Mutations in a minibinder against a Kribbella short-chain dehydrogenase/reductase

The target is a short-chain dehydrogenase/reductase from Kribbella.

Target sequence: MSAVLLTGAGSGIGAATALRLERSGHRVFAAVHDPHDGEILAKQSSDALSVHQVDVTNAESVRALIAEVDAALGEQGLDAVVNVAGEGVAGPLELLPIDSLRHQLDVNVVGTVAVTQLALPLLRRGTPGRVVFVGSMGGLVSVQLAGAYHASKYAVEAIADAWRQELAPDGIAVSLVEPGPVSTPLWAKAIQTLDRLPASDRYAERVDAFRESLRKASKNGASPHKVAETIEHALTSAHPRTRYPIGAAAVVVPKIRRLIPDRLFDKAAQRVTS

Starting binder sequence: DDDDDDESDKEILQKLAKMIKIVYPEMPDDDKKELKKLIKEIMKVVEDDDNKELKEILEDIQDYFN

Structure prediction before any mutation:
Amino acid sequence: MSAVLLTGAGSGIGAATALRLERSGHRVFAAVHDPHDGEILAKQSSDALSVHQVDVTNAESVRALIAEVDAALGEQGLDAVVNVAGEGVAGPLELLPIDSLRHQLDVNVVGTVAVTQLALPLLRRGTPGRVVFVGSMGGLVSVQLAGAYHASKYAVEAIADAWRQELAPDGIAVSLVEPGPVSTPLWAKAIQTLDRLPASDRYAERVDAFRESLRKASKNGASPHKVAETIEHALTSAHPRTRYPIGAAAVVVPKIRRLIPDRLFDKAAQRVTS
Amino acid sequence: DDDDDDESDKEILQKLAKMIKIVYPEMPDDDKKELKKLIKEIMKVVEDDDNKELKEILEDIQDYFN
Repeated sequence: MSAVLLTGAGSGIGAATALRLERSGHRVFAAVHDPHDGEILAKQSSDALSVHQVDVTNAESVRALIAEVDAALGEQGLDAVVNVAGEGVAGPLELLPIDSLRHQLDVNVVGTVAVTQLALPLLRRGTPGRVVFVGSMGGLVSVQLAGAYHASKYAVEAIADAWRQELAPDGIAVSLVEPGPVSTPLWAKAIQTLDRLPASDRYAERVDAFRESLRKASKNGASPHKVAETIEHALTSAHPRTRYPIGAAAVVVPKIRRLIPDRLFDKAAQRVTS
Repeated sequence: DDDDDDESDKEILQKLAKMIKIVYPEMPDDDKKELKKLIKEIMKVVEDDDNKELKEILEDIQDYFN
């Protein structure tokens, strides 16, 4: 039975992962931002899953989370940390409030680092540990109107690479999961951030088209259970992969994008996006 | 659902195929060679994975390449 700390457990990928890992016999410390989501999760679970509240952008909240997990482990170590907590901020960079950009990075980057960093003493106390980051195809390719989100997921790529190398001497494996669109509440929340921006004739047509794209991703994206299955493989396999692209687009698009010169890419993107 | 996955990936890959057809004539010759090589490599992976929709999209791109 492995002990797993999982952030973002309140919905989407995180909720699916928390319940899947509990059913597979793991002890799950499910960290949620919204206490209401925690109540829902607890009703669907057993004594092997405990719910904890965390704001990953608040240093005292993260320390309190880790202290609660540490107390519950007693002399045992933590076997894995799974970083699912994340948000999507959408909109033209020109119109985006700087605090929204800061918030995007605070959640997806700084919060992810803070949780992992503070969990490391617990991971070293256990047997060979695992750290999983949830990236995105959007951390490997970048398009207009999602620049803040892309910046955060590109940063996660770099952080995962650095920690994989730094933690290898401790026997701690680091895996990065890179899904294409997944059907989760992330897209609806991204639409809310988009709809709060001031109206702009310059961007109006593109914003409308992008909003529709986000609605489609919310409805037609991959199942979060497919991502949960991949995360479980990263935690339990004797030979976890360093990267797990999920979906054909996530495998193909980044590889081809690297071969297309930027100016040609931009010209073609305008002609197919209108 | 697998059907929902396929539709989202299919739409993205169809847009990519259209973009390739737009950029390919203007790409430098060395980049054209590398793109042809990459498409062939991806086709081999697809044949092992039996993804019919991806295979059809890639074949359409290959047919476009002389």

All structures and outcomes here are computed predictions, and none is a laboratory measurement.

Variant 1. A first look at arginine in place of the binder's Leu13 predicts much weaker binding. In the starting design, this first-helix leucine rests against the target's Ala248, Ala249 and Val252. With arginine, no reliable bound arrangement emerges, probably because this nonpolar patch cannot accommodate a long, charged side chain. The starting design is retained.

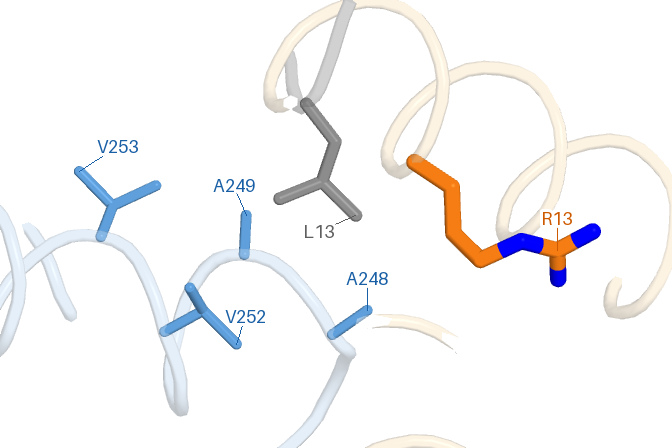
Arginine in place of Leu13 near the target's Ala248, Ala249 and Val252, with the old side chain gray, the new one orange and target residues blue. Dashes in these pictures mark polar contacts in a single prediction; the text follows the consensus of the predictions, so the two can differ.

Variant 2. For glutamate in place of Asp9, phenylalanine in place of Leu13 and aspartate in place of Leu38, the computed effect on binding is strongly unfavorable. Glu9 adds a hydrogen bond to the backbone of the target's Ala249, and Phe13 keeps the leucine's partners. In the second helix, however, Leu38 lies against the target's Lys255, Ile256 and Leu259, whereas Asp38 leaves Ile256 and only grazes the others. The binder's Leu16 and Leu54 also lose contacts, and its Glu26 loses a salt bridge to the target's Lys267. Replacing hydrophobic packing with a charge at position 38 is a plausible cause, though untested alone. All three mutations are discarded.

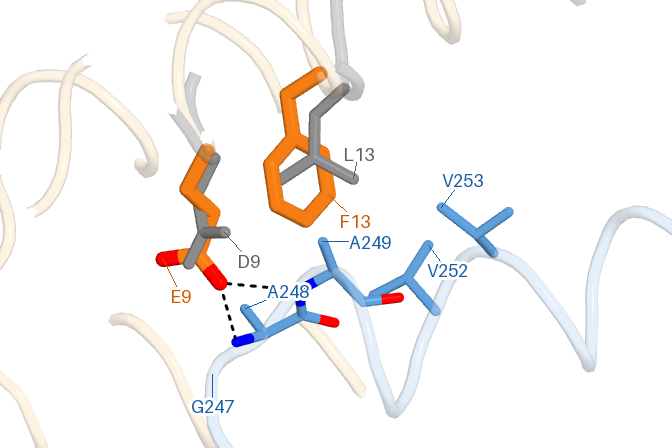
Glutamate in place of Asp9 and phenylalanine in place of Leu13, beside the target's Gly247, Ala248, Ala249, Val252 and Val253.

Variant 3. With tyrosine in place of Lys18 and isoleucine in place of Leu35, modelled binding is greatly diminished. Tyr18 makes fuller contact with the target's Val272 than lysine does, but Ile35 largely withdraws from the target's Ile256 and Leu259. Isoleucine branches closer to the backbone and may lack leucine's reach, although either mutation could be responsible. Neither is kept.

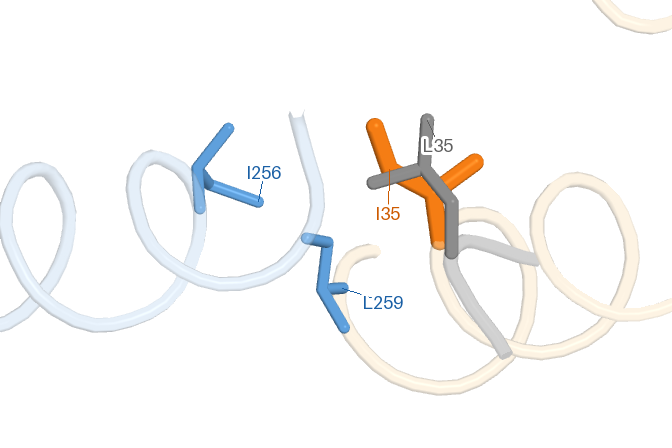
Isoleucine in place of Leu35, with the target's Ile256 and Leu259.

Variant 4. Under glutamate in place of Asp5, predicted affinity hardly moves. In the binder's N-terminal loop, Asp5 only brushes the target's Asn220 through Ser223, and Glu5 brushes just Ser223. The exchange preserves the charge and has little contact to disturb. The starting design remains the best design so far.

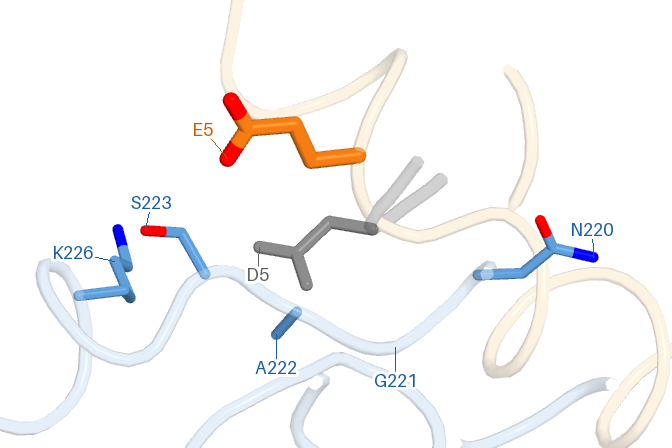
Glutamate in place of Asp5, near the target's Asn220 through Ser223 and Lys226.

Variant 5. Glutamate in place of Met27 appears, in the prediction, to hurt binding severely. Met27, in the loop after the first helix, makes only glancing contact with the target's Leu259 and Leu264, yet the variant has no dependable bound position. Such light contact does not explain the loss; a charge may be poorly tolerated beside these leucines, or methionine may support the binder's fold. Met27 stays.

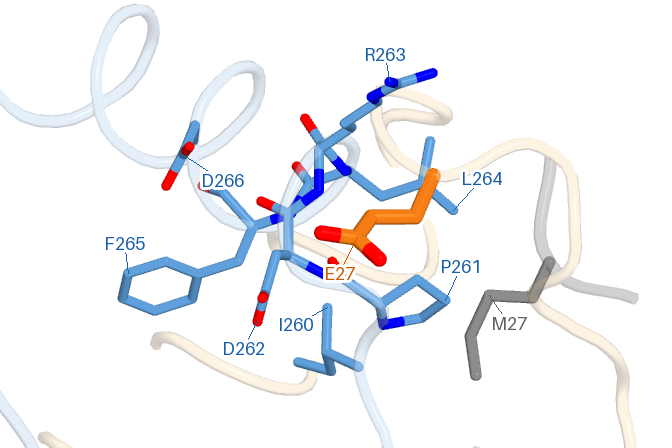
Glutamate in place of Met27, with the variant laid onto the earlier design's pose beside the target's Ile260 through Asp266.

Variant 6. For alanine in place of Ser8, arginine in place of Lys18 and lysine in place of Glu34, the computed effect on binding is favorable. Where serine barely reaches the target, Ala8 settles against its Pro181 and Asn220 and forms a backbone-to-backbone hydrogen bond with Asn220. Arg18 sits more firmly on the target's Val272, and Lys34 keeps the contact with its Leu259. Alanine favors helices and may steady the start of the first, but the individual contributions are unresolved. This becomes the best design so far, and all three mutations are carried forward.

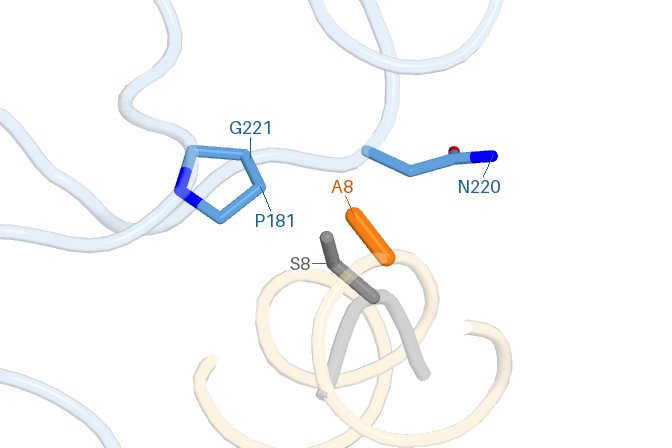
Alanine in place of Ser8, with the target's Pro181, Asn220 and Gly221.

Variant 7. With glutamate in place of Asp9, now alone, modelled binding is essentially unchanged. Both acids lie against the target's Gly247, Ala248 and Ala249 and hydrogen-bond to the backbone of Ala248; glutamate also bonds to that of Ala249. A carboxylate suits the exposed backbone amides at the start of a target helix, and either length seems adequate. This suggests that the loss in variant 2 comes from its other mutations. Asp9 is retained.

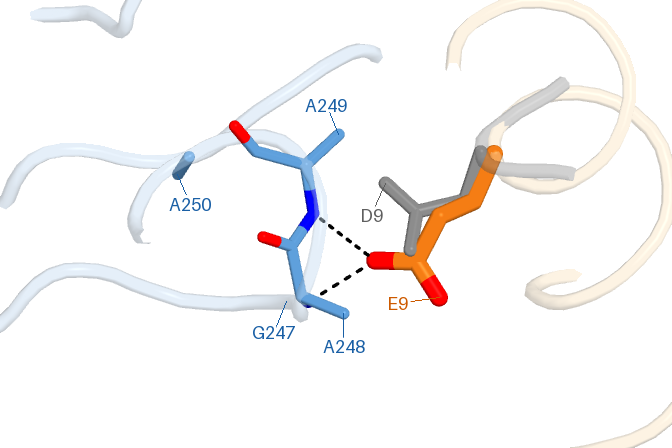
Glutamate in place of Asp9, beside the target's Gly247 through Ala250.

Variant 8. Under serine in place of Asp9, isoleucine in place of Leu16 and valine in place of Glu26, predicted affinity falls sharply. Ser9 loses the hydrogen bond to the target's Ala248 and makes only faint contact. Ile16 still meets the target's Val253 and Ile256, and Val26 its Leu264. The binder's Asp6 and Glu7 gain contacts, while its Leu35 loses the target's Ile256. The missing carboxylate may matter, as may the poorer helix propensity of isoleucine and valine. None of the mutations is adopted.

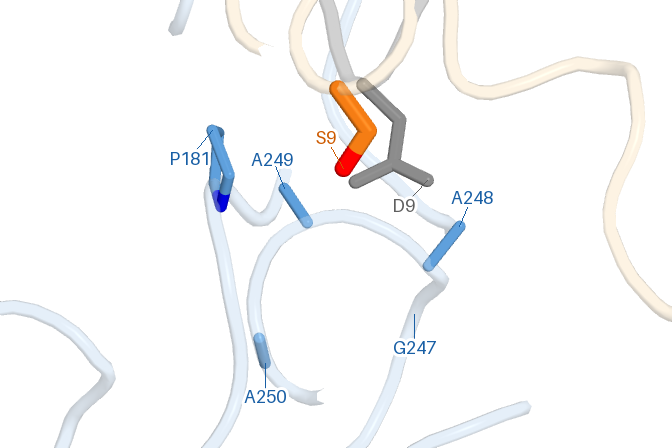
Serine in place of Asp9, with the target's Pro181 and Gly247 through Ala250.

Variant 9. Tyrosine in place of Val23 together with phenylalanine in place of Leu54 is expected to weaken binding greatly. Val23 fits against the target's Ile260 and Leu264, and Leu54, in the third helix, against its Ala248 and Val252. With both aromatic rings present, the binder cannot be placed with confidence, suggesting that at least one site lacks room. Both mutations are dropped.

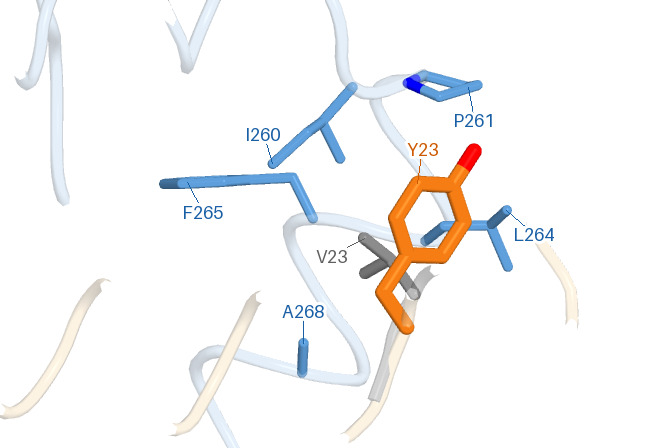
Tyrosine in place of Val23, near the target's Ile260, Leu264, Phe265 and Ala268.

Variant 10. For tryptophan in place of Arg18 and valine in place of Ile42, the computed effect on binding is strongly unfavorable. Position 18 still contacts the target's Val272 and position 42 its Val252, so the contacts offer no explanation. As in variant 3, an aromatic residue at position 18 accompanies a loss, but neither variant isolates it. The best design so far is unchanged.

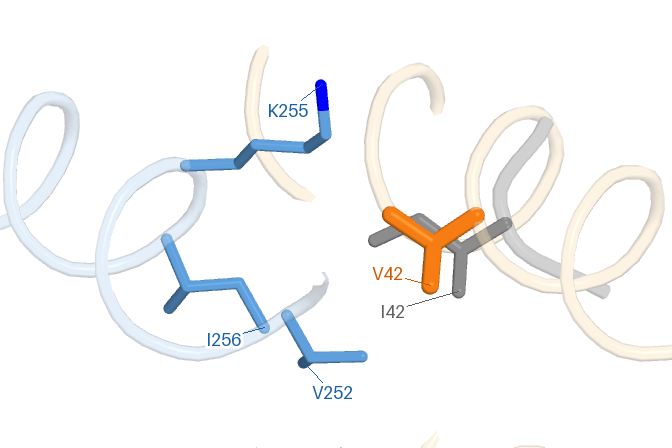
Valine in place of Ile42, with the target's Val252, Lys255 and Ile256.

Variant 11. With leucine in place of Asp5, modelled binding improves. In the best design so far, Asp5 rests on the target's Ala222; Leu5 instead lightly touches its Ala248, and the binder's Asp6 takes over Ala222. The binder's Asp9 loses the target's Gly247, and Leu54 loosens from its Val252. These shifts do not clearly explain the gain. Since glutamate here is neutral in variant 4, removing a charge from this very acidic segment may let it settle better. Leu5 is carried forward.

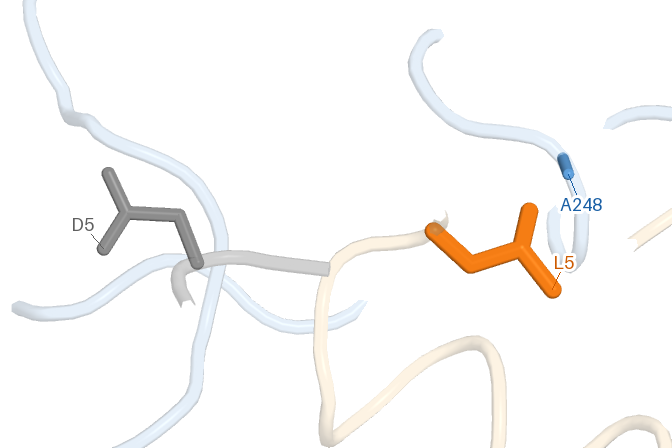
Leucine in place of Asp5 near the target's Ala248, with the old binder laid onto the new pose.

Variant 12. Under glutamine in place of Asp49, predicted affinity stays about level. Neither side chain at this second-helix position has lasting contact with the target, which probably explains why the charge matters little. Asp49 is retained.

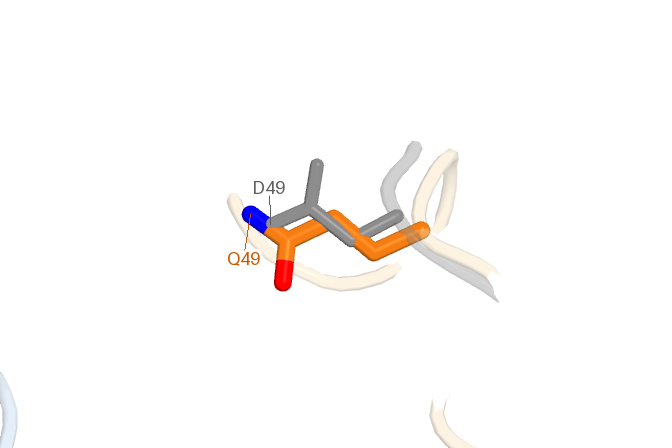
Glutamine in place of Asp49, with no target residue close enough to be drawn.

Variant 13. Proline in place of Leu54 looks highly detrimental to predicted binding. Leu54 by now only skims the target's Ala248 and Val252. Pro54 sits closer against Ala248, while the binder's Asp9 regains the target's Gly247 and Ile42 gains its Lys255. Despite these additions, proline lacks the backbone amide hydrogen that a helix needs, and it may distort the third helix or the binder's core. Leu54 stays.

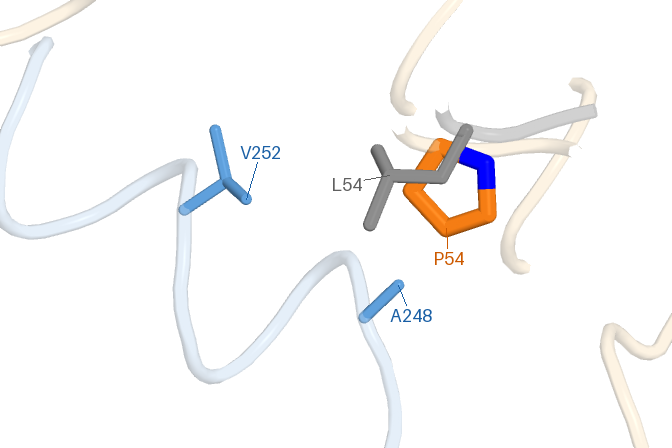
Proline in place of Leu54, with the target's Ala248 and Val252.

Variant 14. For alanine in place of Val23 and leucine in place of Ile42, the computed effect on binding is favorable. Ala23 trades valine's packing against the target's Ile260 and Leu264 for light contact with these and Ala268, while Leu42 keeps the target's Val252. Added contact therefore does not account for the gain. Both new residues are better helix formers, and alanine may relieve crowding, but neither mutation is tested alone. Both enter the best design so far.

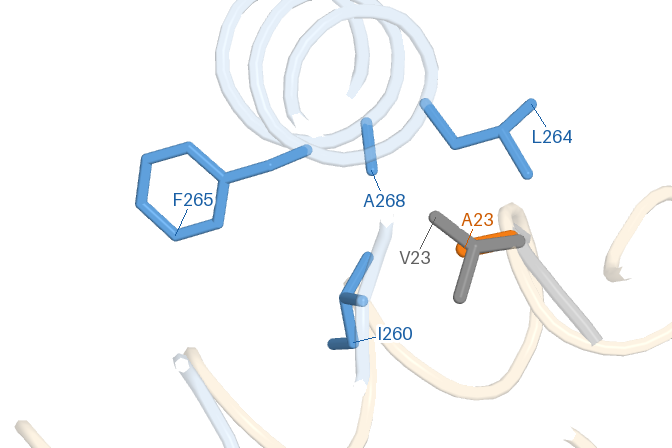
Alanine in place of Val23, with the target's Ile260, Leu264, Phe265 and Ala268.

Variant 15. With serine in place of Asp1, glycine in place of Asp4 and glutamine in place of Asp49, modelled binding shows no clear change. None of these positions engages the target steadily, before or after. Removing acidic residues thus seems to bring no general benefit, and the gain at position 5 is probably local. The mutations are not kept.

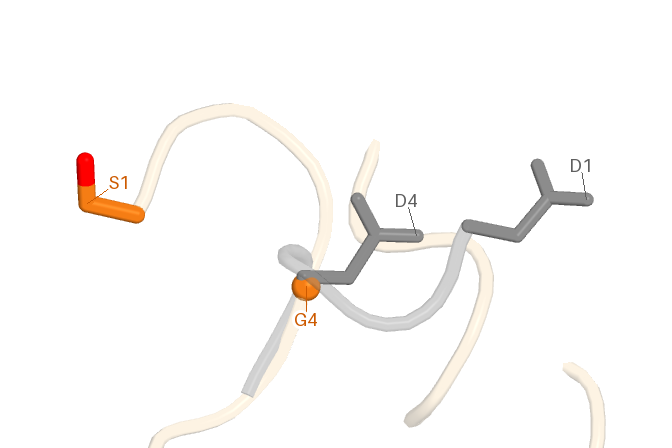
Serine in place of Asp1 and glycine in place of Asp4, with the old binder laid onto the new pose and no target residue close enough to be drawn.

The best design overall is variant 14, which carries Leu5, Ala8, Arg18, Ala23, Lys34 and Leu42. It is predicted to bind far better than the starting design, with a confidently modelled interface.

Final binder sequence: DDDDLDEADKEILQKLARMIKIAYPEMPDDDKKKLKKLIKELMKVVEDDDNKELKEILEDIQDYFN

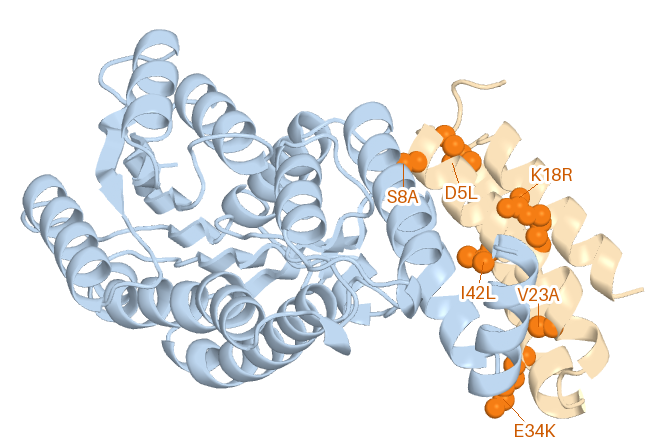
The final complex, with the target pale blue, the binder pale orange and side chains that differ from the start as orange spheres.

The predictions favor a binder that covers the target's hydrophobic C-terminal helices with aliphatic side chains. In the first helix, Ile12, Leu13, Leu16 and Ile20 cover the target's Pro181, Ala248, Ala249, Val252, Val253 and Ile256, while Met19 and Ile22 meet the region from Phe265 to Val272. In the second, leucines at positions 35, 38 and 42 cover the target's Val252, Lys255, Ile256 and Leu259. Several of these positions are never varied, so their importance is inferred from contacts.

At the margins, the predictions favor an acid at binder position 9 for the backbone of the target's Ala248, methionine at 27 and leucine over aspartate at 5. Alanine at 8 and 23 and arginine at 18 are favored within the combinations tested. The binder's Asp6 and Glu26 form salt bridges with the target's Lys226 and Lys267, whereas its positions 1, 4 and 49 appear tolerant. The clearest mutations to avoid are arginine at 13, glutamate at 27 and proline at 54. Aspartate at 38, serine at 9, isoleucine at 35 and aromatic rings at 13, 18, 23 or 54 are also suspect, although each is seen only alongside other mutations.